Review of an antibody Fv against a Paenibacillus phosphopantetheine-binding protein

The starting design is an antibody Fv that rests against an acidic helix and the adjoining loop of its target, a phosphopantetheine-binding protein from Paenibacillus. All structures and outcomes here come from computational prediction, and none has been measured in a laboratory.

Target sequence: MAVGVELEDLVQIVTSVLKTEEMPIDELHEDTDLRNYNLSSITAVELIVAVEERYDIIVPEDDLMIENVNTIHKLRQLISKYMTD

Starting design: VH: EVQLVESGGGLVQPGGSLRLSCAASGFTFSDYRMHWVRQAPGKGLEWVASIFPGAGRTSYADSVKGRFTISADTSKNTAYLQMNSLRAEDTAVYYCARLRRQSGSYWGQGTLVTVSS VL: DIQMTQSPSSLSASVGDRVTITCRASQSIRFYLAWYQQKPGKAPKLLIYSASTLESGVPSRFSGSRSGTDFTLTISSLQPEDFATYYCQQLYSNLYTFGQGTKVEIK

Predicted starting complex, target first:
Amino acid sequence: MAVGVELEDLVQIVTSVLKTEEMPIDELHEDTDLRNYNLSSITAVELIVAVEERYDIIVPEDDLMIENVNTIHKLRQLISKYMTD
Amino acid sequence: EVQLVESGGGLVQPGGSLRLSCAASGFTFSDYRMHWVRQAPGKGLEWVASIFPGAGRTSYADSVKGRFTISADTSKNTAYLQMNSLRAEDTAVYYCARLRRQSGSYWGQGTLVTVSS
Amino acid sequence: DIQMTQSPSSLSASVGDRVTITCRASQSIRFYLAWYQQKPGKAPKLLIYSASTLESGVPSRFSGSRSGTDFTLTISSLQPEDFATYYCQQLYSNLYTFGQGTKVEIK
Repeated sequence: MAVGVELEDLVQIVTSVLKTEEMPIDELHEDTDLRNYNLSSITAVELIVAVEERYDIIVPEDDLMIENVNTIHKLRQLISKYMTD
Repeated sequence: EVQLVESGGGLVQPGGSLRLSCAASGFTFSDYRMHWVRQAPGKGLEWVASIFPGAGRTSYADSVKGRFTISADTSKNTAYLQMNSLRAEDTAVYYCARLRRQSGSYWGQGTLVTVSS
Repeated sequence: DIQMTQSPSSLSASVGDRVTITCRASQSIRFYLAWYQQKPGKAPKLLIYSASTLESGVPSRFSGSRSGTDFTLTISSLQPEDFATYYCQQLYSNLYTFGQGTKVEIK
């Protein structure tokens, strides 16, 4: 598990970017399909940019795709791939 | 609401030192990169330094490397700019800013630093 | 280091004019570009982030676009309150470089 990539932090980022603050937090778990909660090709890029800022990483253009972030699990995998200690 | 309040500006002689402070509120301080941006009288904006407080990662413009040190105290929600070996060309209004790739970049009011003999 | 070359350095325009300001990055910055407006004695104000997305509360006459490393700010019909200096900034690299600024003056 990557250092400092907590579920609570990722849920906060997702709900802020996708504008889903009205949804109960406990409905957002690792495998929730975010496409059901305002994730689109446009908001996927916004989500990746938010993650880049939060975790101080750069995600290559080849990975700026909705299929890489349509669950919190995948989002964590993307972060871990580019995070350095 | 996000607020950034700079302090510590003033008149200093060349070769002198000054420490600027930026008190932040209205957001989780450790999660956002903080910046110092300066503007000499009648001139454009010049990025000076940044810090990501959560990881302590810093970067500096070439014009200030070795003379300026950015730091952050997450317990006080405050960023600092230690300016040493000041030169006349460092005379500027110094802005503290939370700059983002997305919505929600915010700037302080600025604090004037005058370096004059 | 990424240089941001902004043009023109100044321009004179009348109310109602279409104004175009350009910013060129010396290398790819993807869409990590912001546009700011600054009036005398004030801090800069964010207009556009991510090259083309309008900040909340900014009038729709402002728009931004990208073609490769060339970025454009357009004011479709200049208003009296739009006379200001405009800056672009790249937020791709950790050096966060600004363009030199474009002063928009009344003709």

Numbering runs sequentially along each chain and follows no antibody scheme. Heavy-chain R33 and R57 form salt bridges with target D56, heavy-chain R100 with target E53, and heavy-chain R101 and light-chain R30 with target E52. Heavy-chain D31 and F52 lie against target R54, while heavy-chain Q102 and light-chain F31 and Y32 gather around target V49. Each variant is made from, and compared with, the best design so far, called the parent.

The first variant is heavy-chain F52Y, which adds a hydroxyl to a CDR-H2 ring resting on target R54 and D56. It ranks lower than the starting design. The model cannot place it on the target with confidence, so the cost of the hydroxyl in this setting is unexplained.

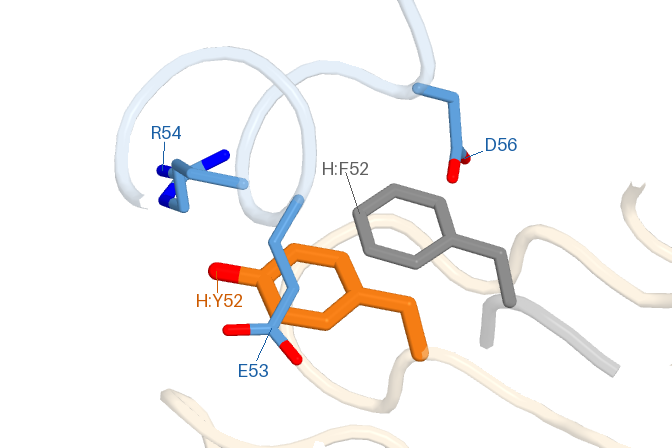
Heavy-chain F52Y beside target E53, R54 and D56, with the old side chain in gray, the new one in orange and target residues in blue. Throughout, dashed lines are the polar contacts of just the one model drawn; the discussion ignores those that don't recur across predictions.

Light-chain Y32R replaces a CDR-L1 tyrosine that lies against target V49 and E52 and hydrogen-bonds to the latter. Predicted affinity falls, and no reliable pose emerges. Arginine could in principle pair with the glutamate, but it probably covers the valine less well than a ring does.

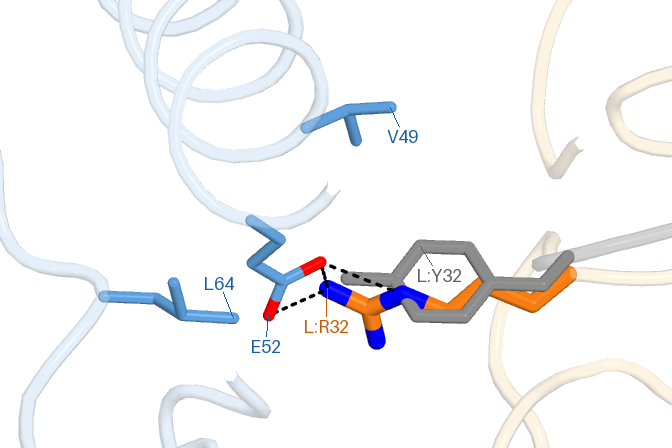
Light-chain Y32R with target V49, E52 and L64.

Heavy-chain R57S shortens a CDR-H2 residue that leans on target D56 and forms a salt bridge with it. The replacement is predicted to be harmful and leaves the binding mode uncertain. Serine has neither the charge nor the reach to keep that pairing, which may be the cause.

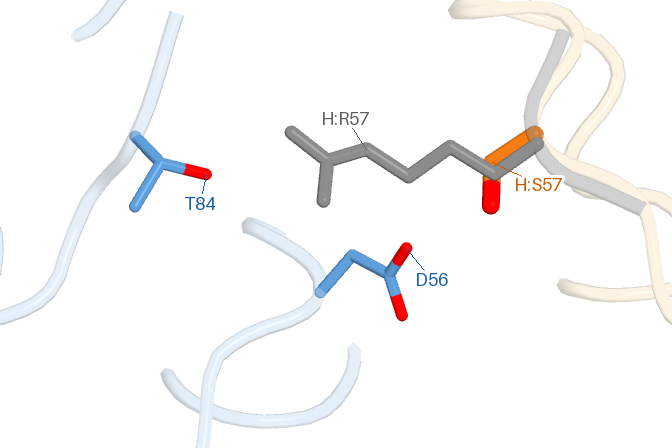
Heavy-chain R57S, overlaid on the parent's pose, with target D56 and T84.

The next variant is heavy-chain R101F + light-chain R30Q. R101, in CDR-H3, lies across target V49 and E53, pairs with E52 and hydrogen-bonds to E53 through its own backbone. R30, in CDR-L1, also pairs with target E52, bonds to the backbone of V59 and touches E61. This is a poorer predicted binder, with no dependable pose. Removing both charged partners of E52 is a plausible reason, though the two effects cannot be separated.

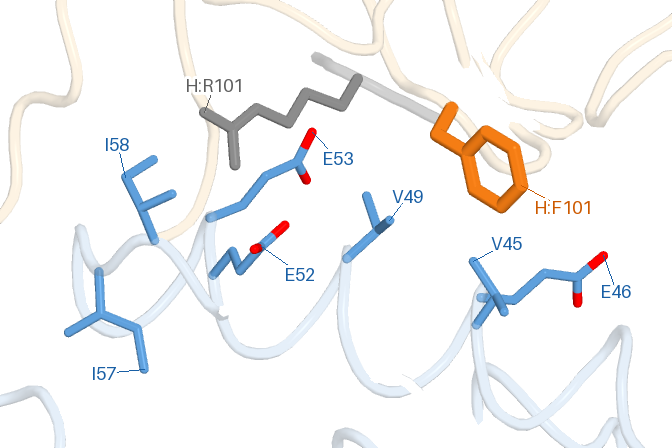
Heavy-chain R101F among target V49, E52, E53 and neighbouring residues.

Heavy-chain Q102F puts a ring where a CDR-H3 glutamine touches target V49 and hydrogen-bonds to the backbone of E46. The variant ranks lower, and its placement is unresolved. Phenylalanine cannot make that bond, so a polar contact may be worth more here than added hydrophobic surface.

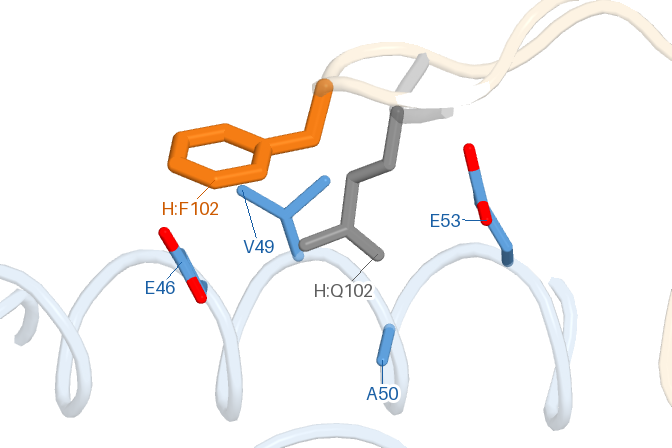
Heavy-chain Q102F with target E46, V49, A50 and E53.

Light-chain F31W enlarges the CDR-L1 ring that sits on target V45 and V49. The modelled interface improves, and this variant becomes the parent. Tryptophan keeps the contact with V45 but not V49, and light-chain R30 loses touch with target E61. A broader ring may suit this hydrophobic patch, but the contacts alone do not explain the gain.

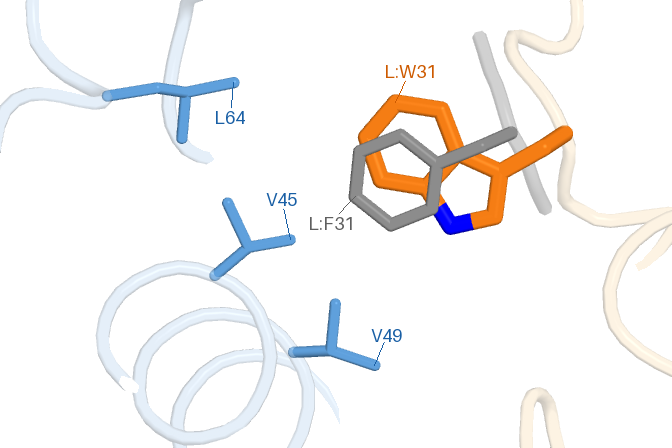
Light-chain F31W with target V45, V49 and L64.

Heavy-chain R101F + Q102I changes adjacent CDR-H3 residues. In the parent both touch target V49, and R101 also has its salt bridge to E52 and its backbone bond to E53. Predicted affinity falls sharply, with no trustworthy pose. The pair trades polar side chains for hydrophobic ones beside an acidic helix, a likely mismatch, though neither replacement can be blamed alone.

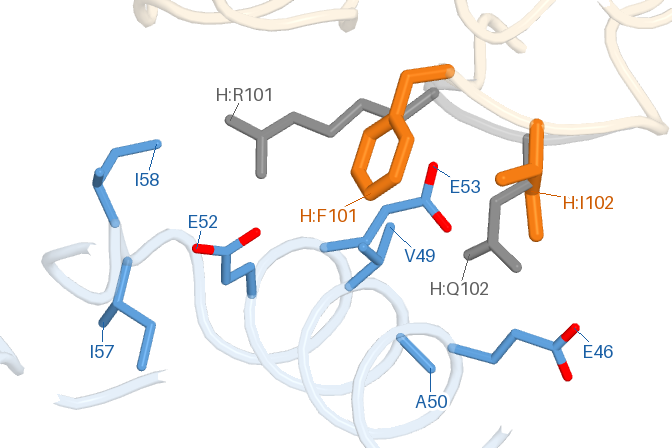
Heavy-chain R101F + Q102I, overlaid on the parent's pose, with target E46, V49, E52 and E53.

Heavy-chain L99D alters a CDR-H3 leucine that only grazes target E53. It ranks far lower, and the model settles on no convincing complex. So marginal a contact does not account for the loss. The leucine may support the loop's shape, or the added negative charge may be unwelcome near the target's glutamates.

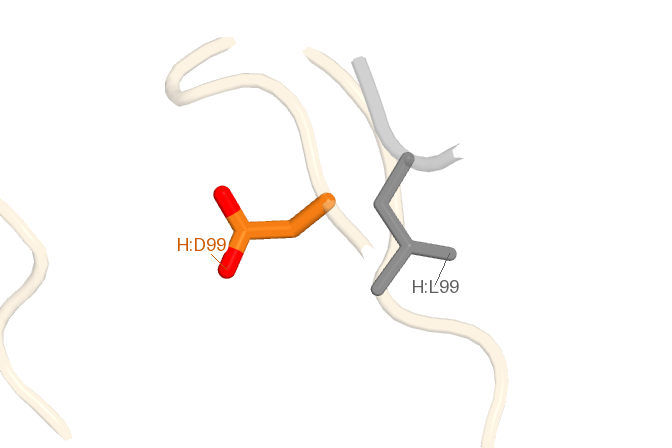
Heavy-chain L99D, with no target residue close enough to be drawn.

In heavy-chain R33N + light-chain N94R, the CDR-H1 arginine paired with target D56 is removed, and an arginine replaces a CDR-L3 asparagine that just brushes the same aspartate. The combination is predicted to be harmful, and its pose is uncertain. Net charge is unchanged, which suggests that where the charge sits matters, although either replacement could be responsible.

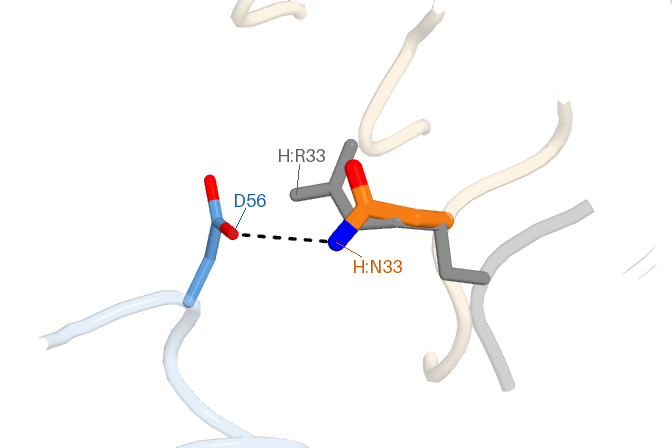
Heavy-chain R33N with target D56.

Heavy-chain R57Y revisits an arginine that, in the current parent, rests on target D56 and forms a salt bridge with the target's terminal D85. The result is a much poorer predicted binder that cannot be docked with confidence. Since both small serine and bulky tyrosine do worse, positive charge is probably what this position contributes.

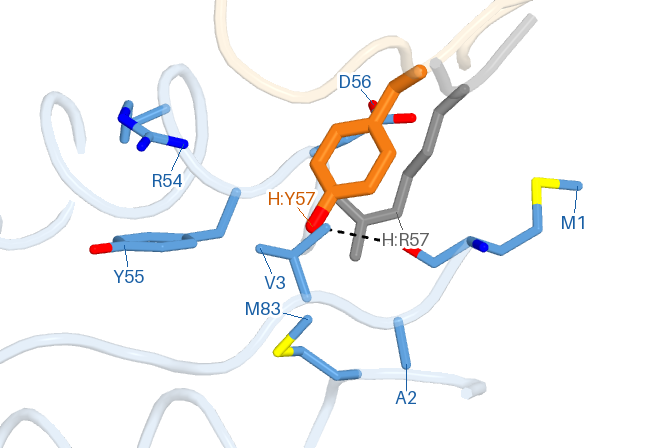
Heavy-chain R57Y with target V3, R54, Y55, D56 and M83.

Heavy-chain D31N + F52Y changes two neighbours of target R54: the CDR-H1 aspartate forms a salt bridge with it, and the phenylalanine lies against it. Predicted affinity rises, and both replacements are carried forward. N31 gives up the salt bridge but stays against R54 and hydrogen-bonds to target Q12, while Y52 now bonds to R54 as well as touching it. These bonds may outweigh the lost ion pair. F52Y alone ranked lower in the starting design, so its effect may depend on its surroundings, or D31N may supply the gain.

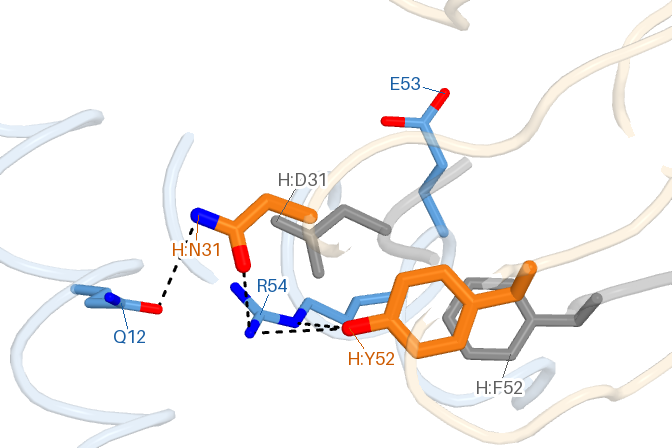
Heavy-chain D31N + F52Y with target Q12, E53 and R54.

Heavy-chain Q102L + light-chain Y32T replaces two residues that touch target V49, the glutamine also bonding to the backbone of E46 and the tyrosine to E52. The modelled interface deteriorates badly, leaving no reliable pose. Leucine cannot make the first bond and threonine is probably too short for the second, but their shares of the loss are unknown.

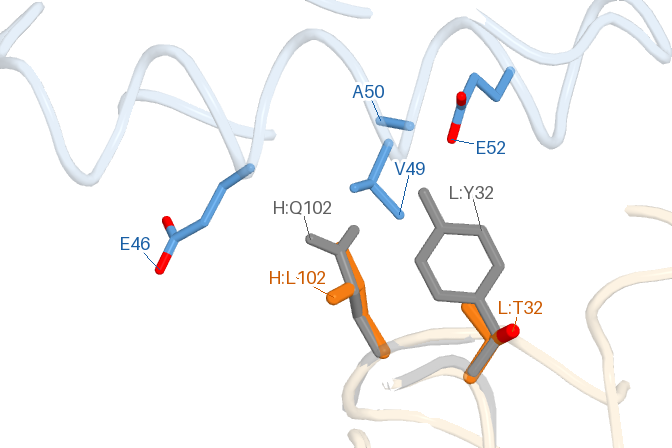
Heavy-chain Q102L + light-chain Y32T, overlaid on the parent's pose, with target E46, V49, A50 and E52.

Heavy-chain N31W + light-chain Y92F replaces the asparagine that bonds to target Q12 and touches R54, along with a CDR-L3 tyrosine resting on target I58. This variant ranks far higher and becomes the parent. W31 spreads across target D9, Q12, I13 and R54, and F92 stays on I58. Heavy-chain Y52 also gains a bond to the backbone of target R54 and contacts with Y55 and D56. The wider coverage by tryptophan is an attractive explanation, but removing a hydroxyl beside the isoleucine could also help, and neither is tested alone.

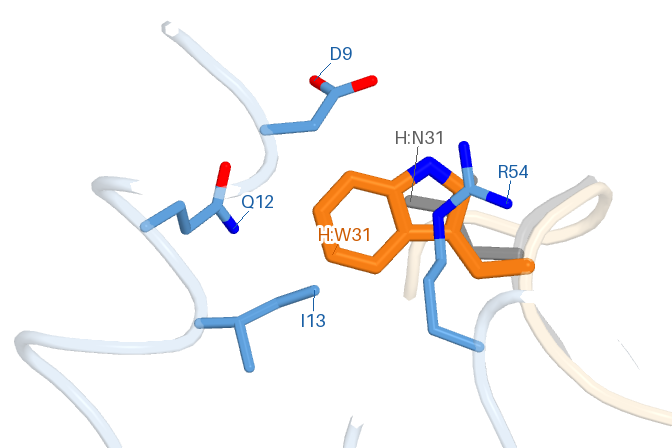
Heavy-chain N31W with target D9, Q12, I13 and R54, the old binder overlaid on the new pose.

Heavy-chain Y52Q + light-chain W31L removes two rings. Y52 bonds to the side chain and backbone of target R54 and lies along R54, Y55 and D56, while light-chain W31 now covers target V45 and L64. Predicted affinity falls steeply. Q52 touches only D56, L31 makes no lasting contact, and heavy-chain R101 loses its backbone bond and packing with target E53. The smaller side chains seem unable to span these surfaces, and one or both may loosen the wider interface.

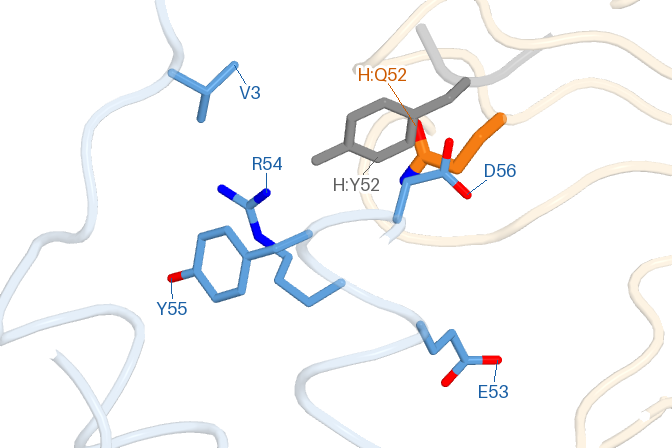
Heavy-chain Y52Q with target E53, R54, Y55 and D56.

Heavy-chain Y52F + Q102F takes the hydroxyl from the tyrosine bonded to target R54 and replaces the glutamine that bonds to the backbone of target E46 and touches V49. The pair is predicted to be very harmful. F52 still lies on target R54, Y55 and D56, and F102 touches E46, V49 and A50, but the hydrogen bonds at both positions are gone and heavy-chain R101 no longer rests on target E53. Packing apparently does not make up for these losses. Q102F was already unfavourable alone, so the hydroxyl's own value remains uncertain.

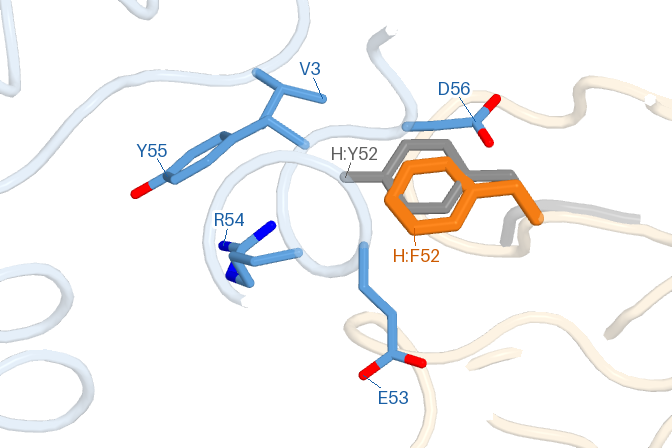
Heavy-chain Y52F with target E53, R54, Y55 and D56.

Heavy-chain R33H + R101W replaces the arginines paired with target D56 and E52 respectively, the second of which also contacts V49 and E53. The variant ranks far lower and has no well-defined pose. Histidine is mostly uncharged at neutral pH and tryptophan is neutral, so lost charge pairing is the likely cause, at either site or both.

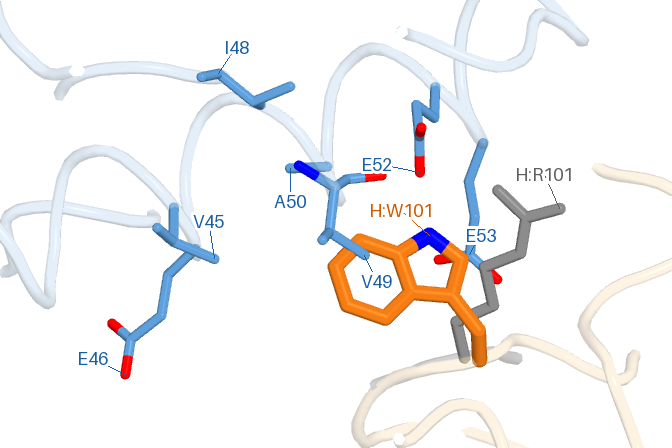
Heavy-chain R101W, overlaid on the parent's pose, with target V49, E52, E53 and neighbouring residues.

The best design overall is the heavy-chain N31W + light-chain Y92F variant. Relative to the start, it carries heavy-chain D31W + F52Y and light-chain F31W + Y92F. It ranks far higher than the starting design, and its interface is predicted with confidence.

Final design: VH: EVQLVESGGGLVQPGGSLRLSCAASGFTFSWYRMHWVRQAPGKGLEWVASIYPGAGRTSYADSVKGRFTISADTSKNTAYLQMNSLRAEDTAVYYCARLRRQSGSYWGQGTLVTVSS VL: DIQMTQSPSSLSASVGDRVTITCRASQSIRWYLAWYQQKPGKAPKLLIYSASTLESGVPSRFSGSRSGTDFTLTISSLQPEDFATYYCQQLFSNLYTFGQGTKVEIK

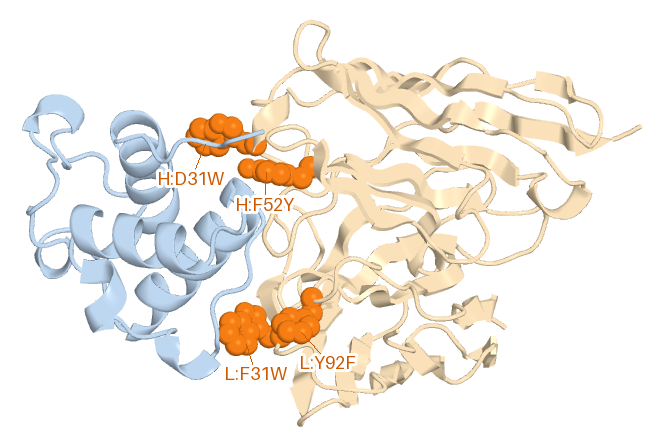
The final complex, with the target in pale blue, the binder in pale orange and side chains that differ from the start as orange spheres.

The predictions favor a positively charged centre with aromatic residues around it. Target E52, E53 and D56 are met by arginines at heavy-chain 33, 57, 100 and 101 and light-chain 30. The clearest evidence is at heavy-chain 57, since R100 is never varied and the others change only in pairs. Tryptophan is favored at light-chain 31, over target V45 and L64. The best design also has tryptophan at heavy-chain 31 across target D9, Q12, I13 and R54, and phenylalanine at light-chain 92 on target I58.

The predictions also favor side chains that both pack and hydrogen-bond: heavy-chain Q102 at target V49 and the E46 backbone, light-chain Y32 at target V49 and E52, and, with the later replacements present, heavy-chain Y52 at target R54. They argue against neutralizing the interface arginines, putting a hydrophobic residue at heavy-chain 102, shrinking the aromatic contacts, or placing an aspartate at heavy-chain 99.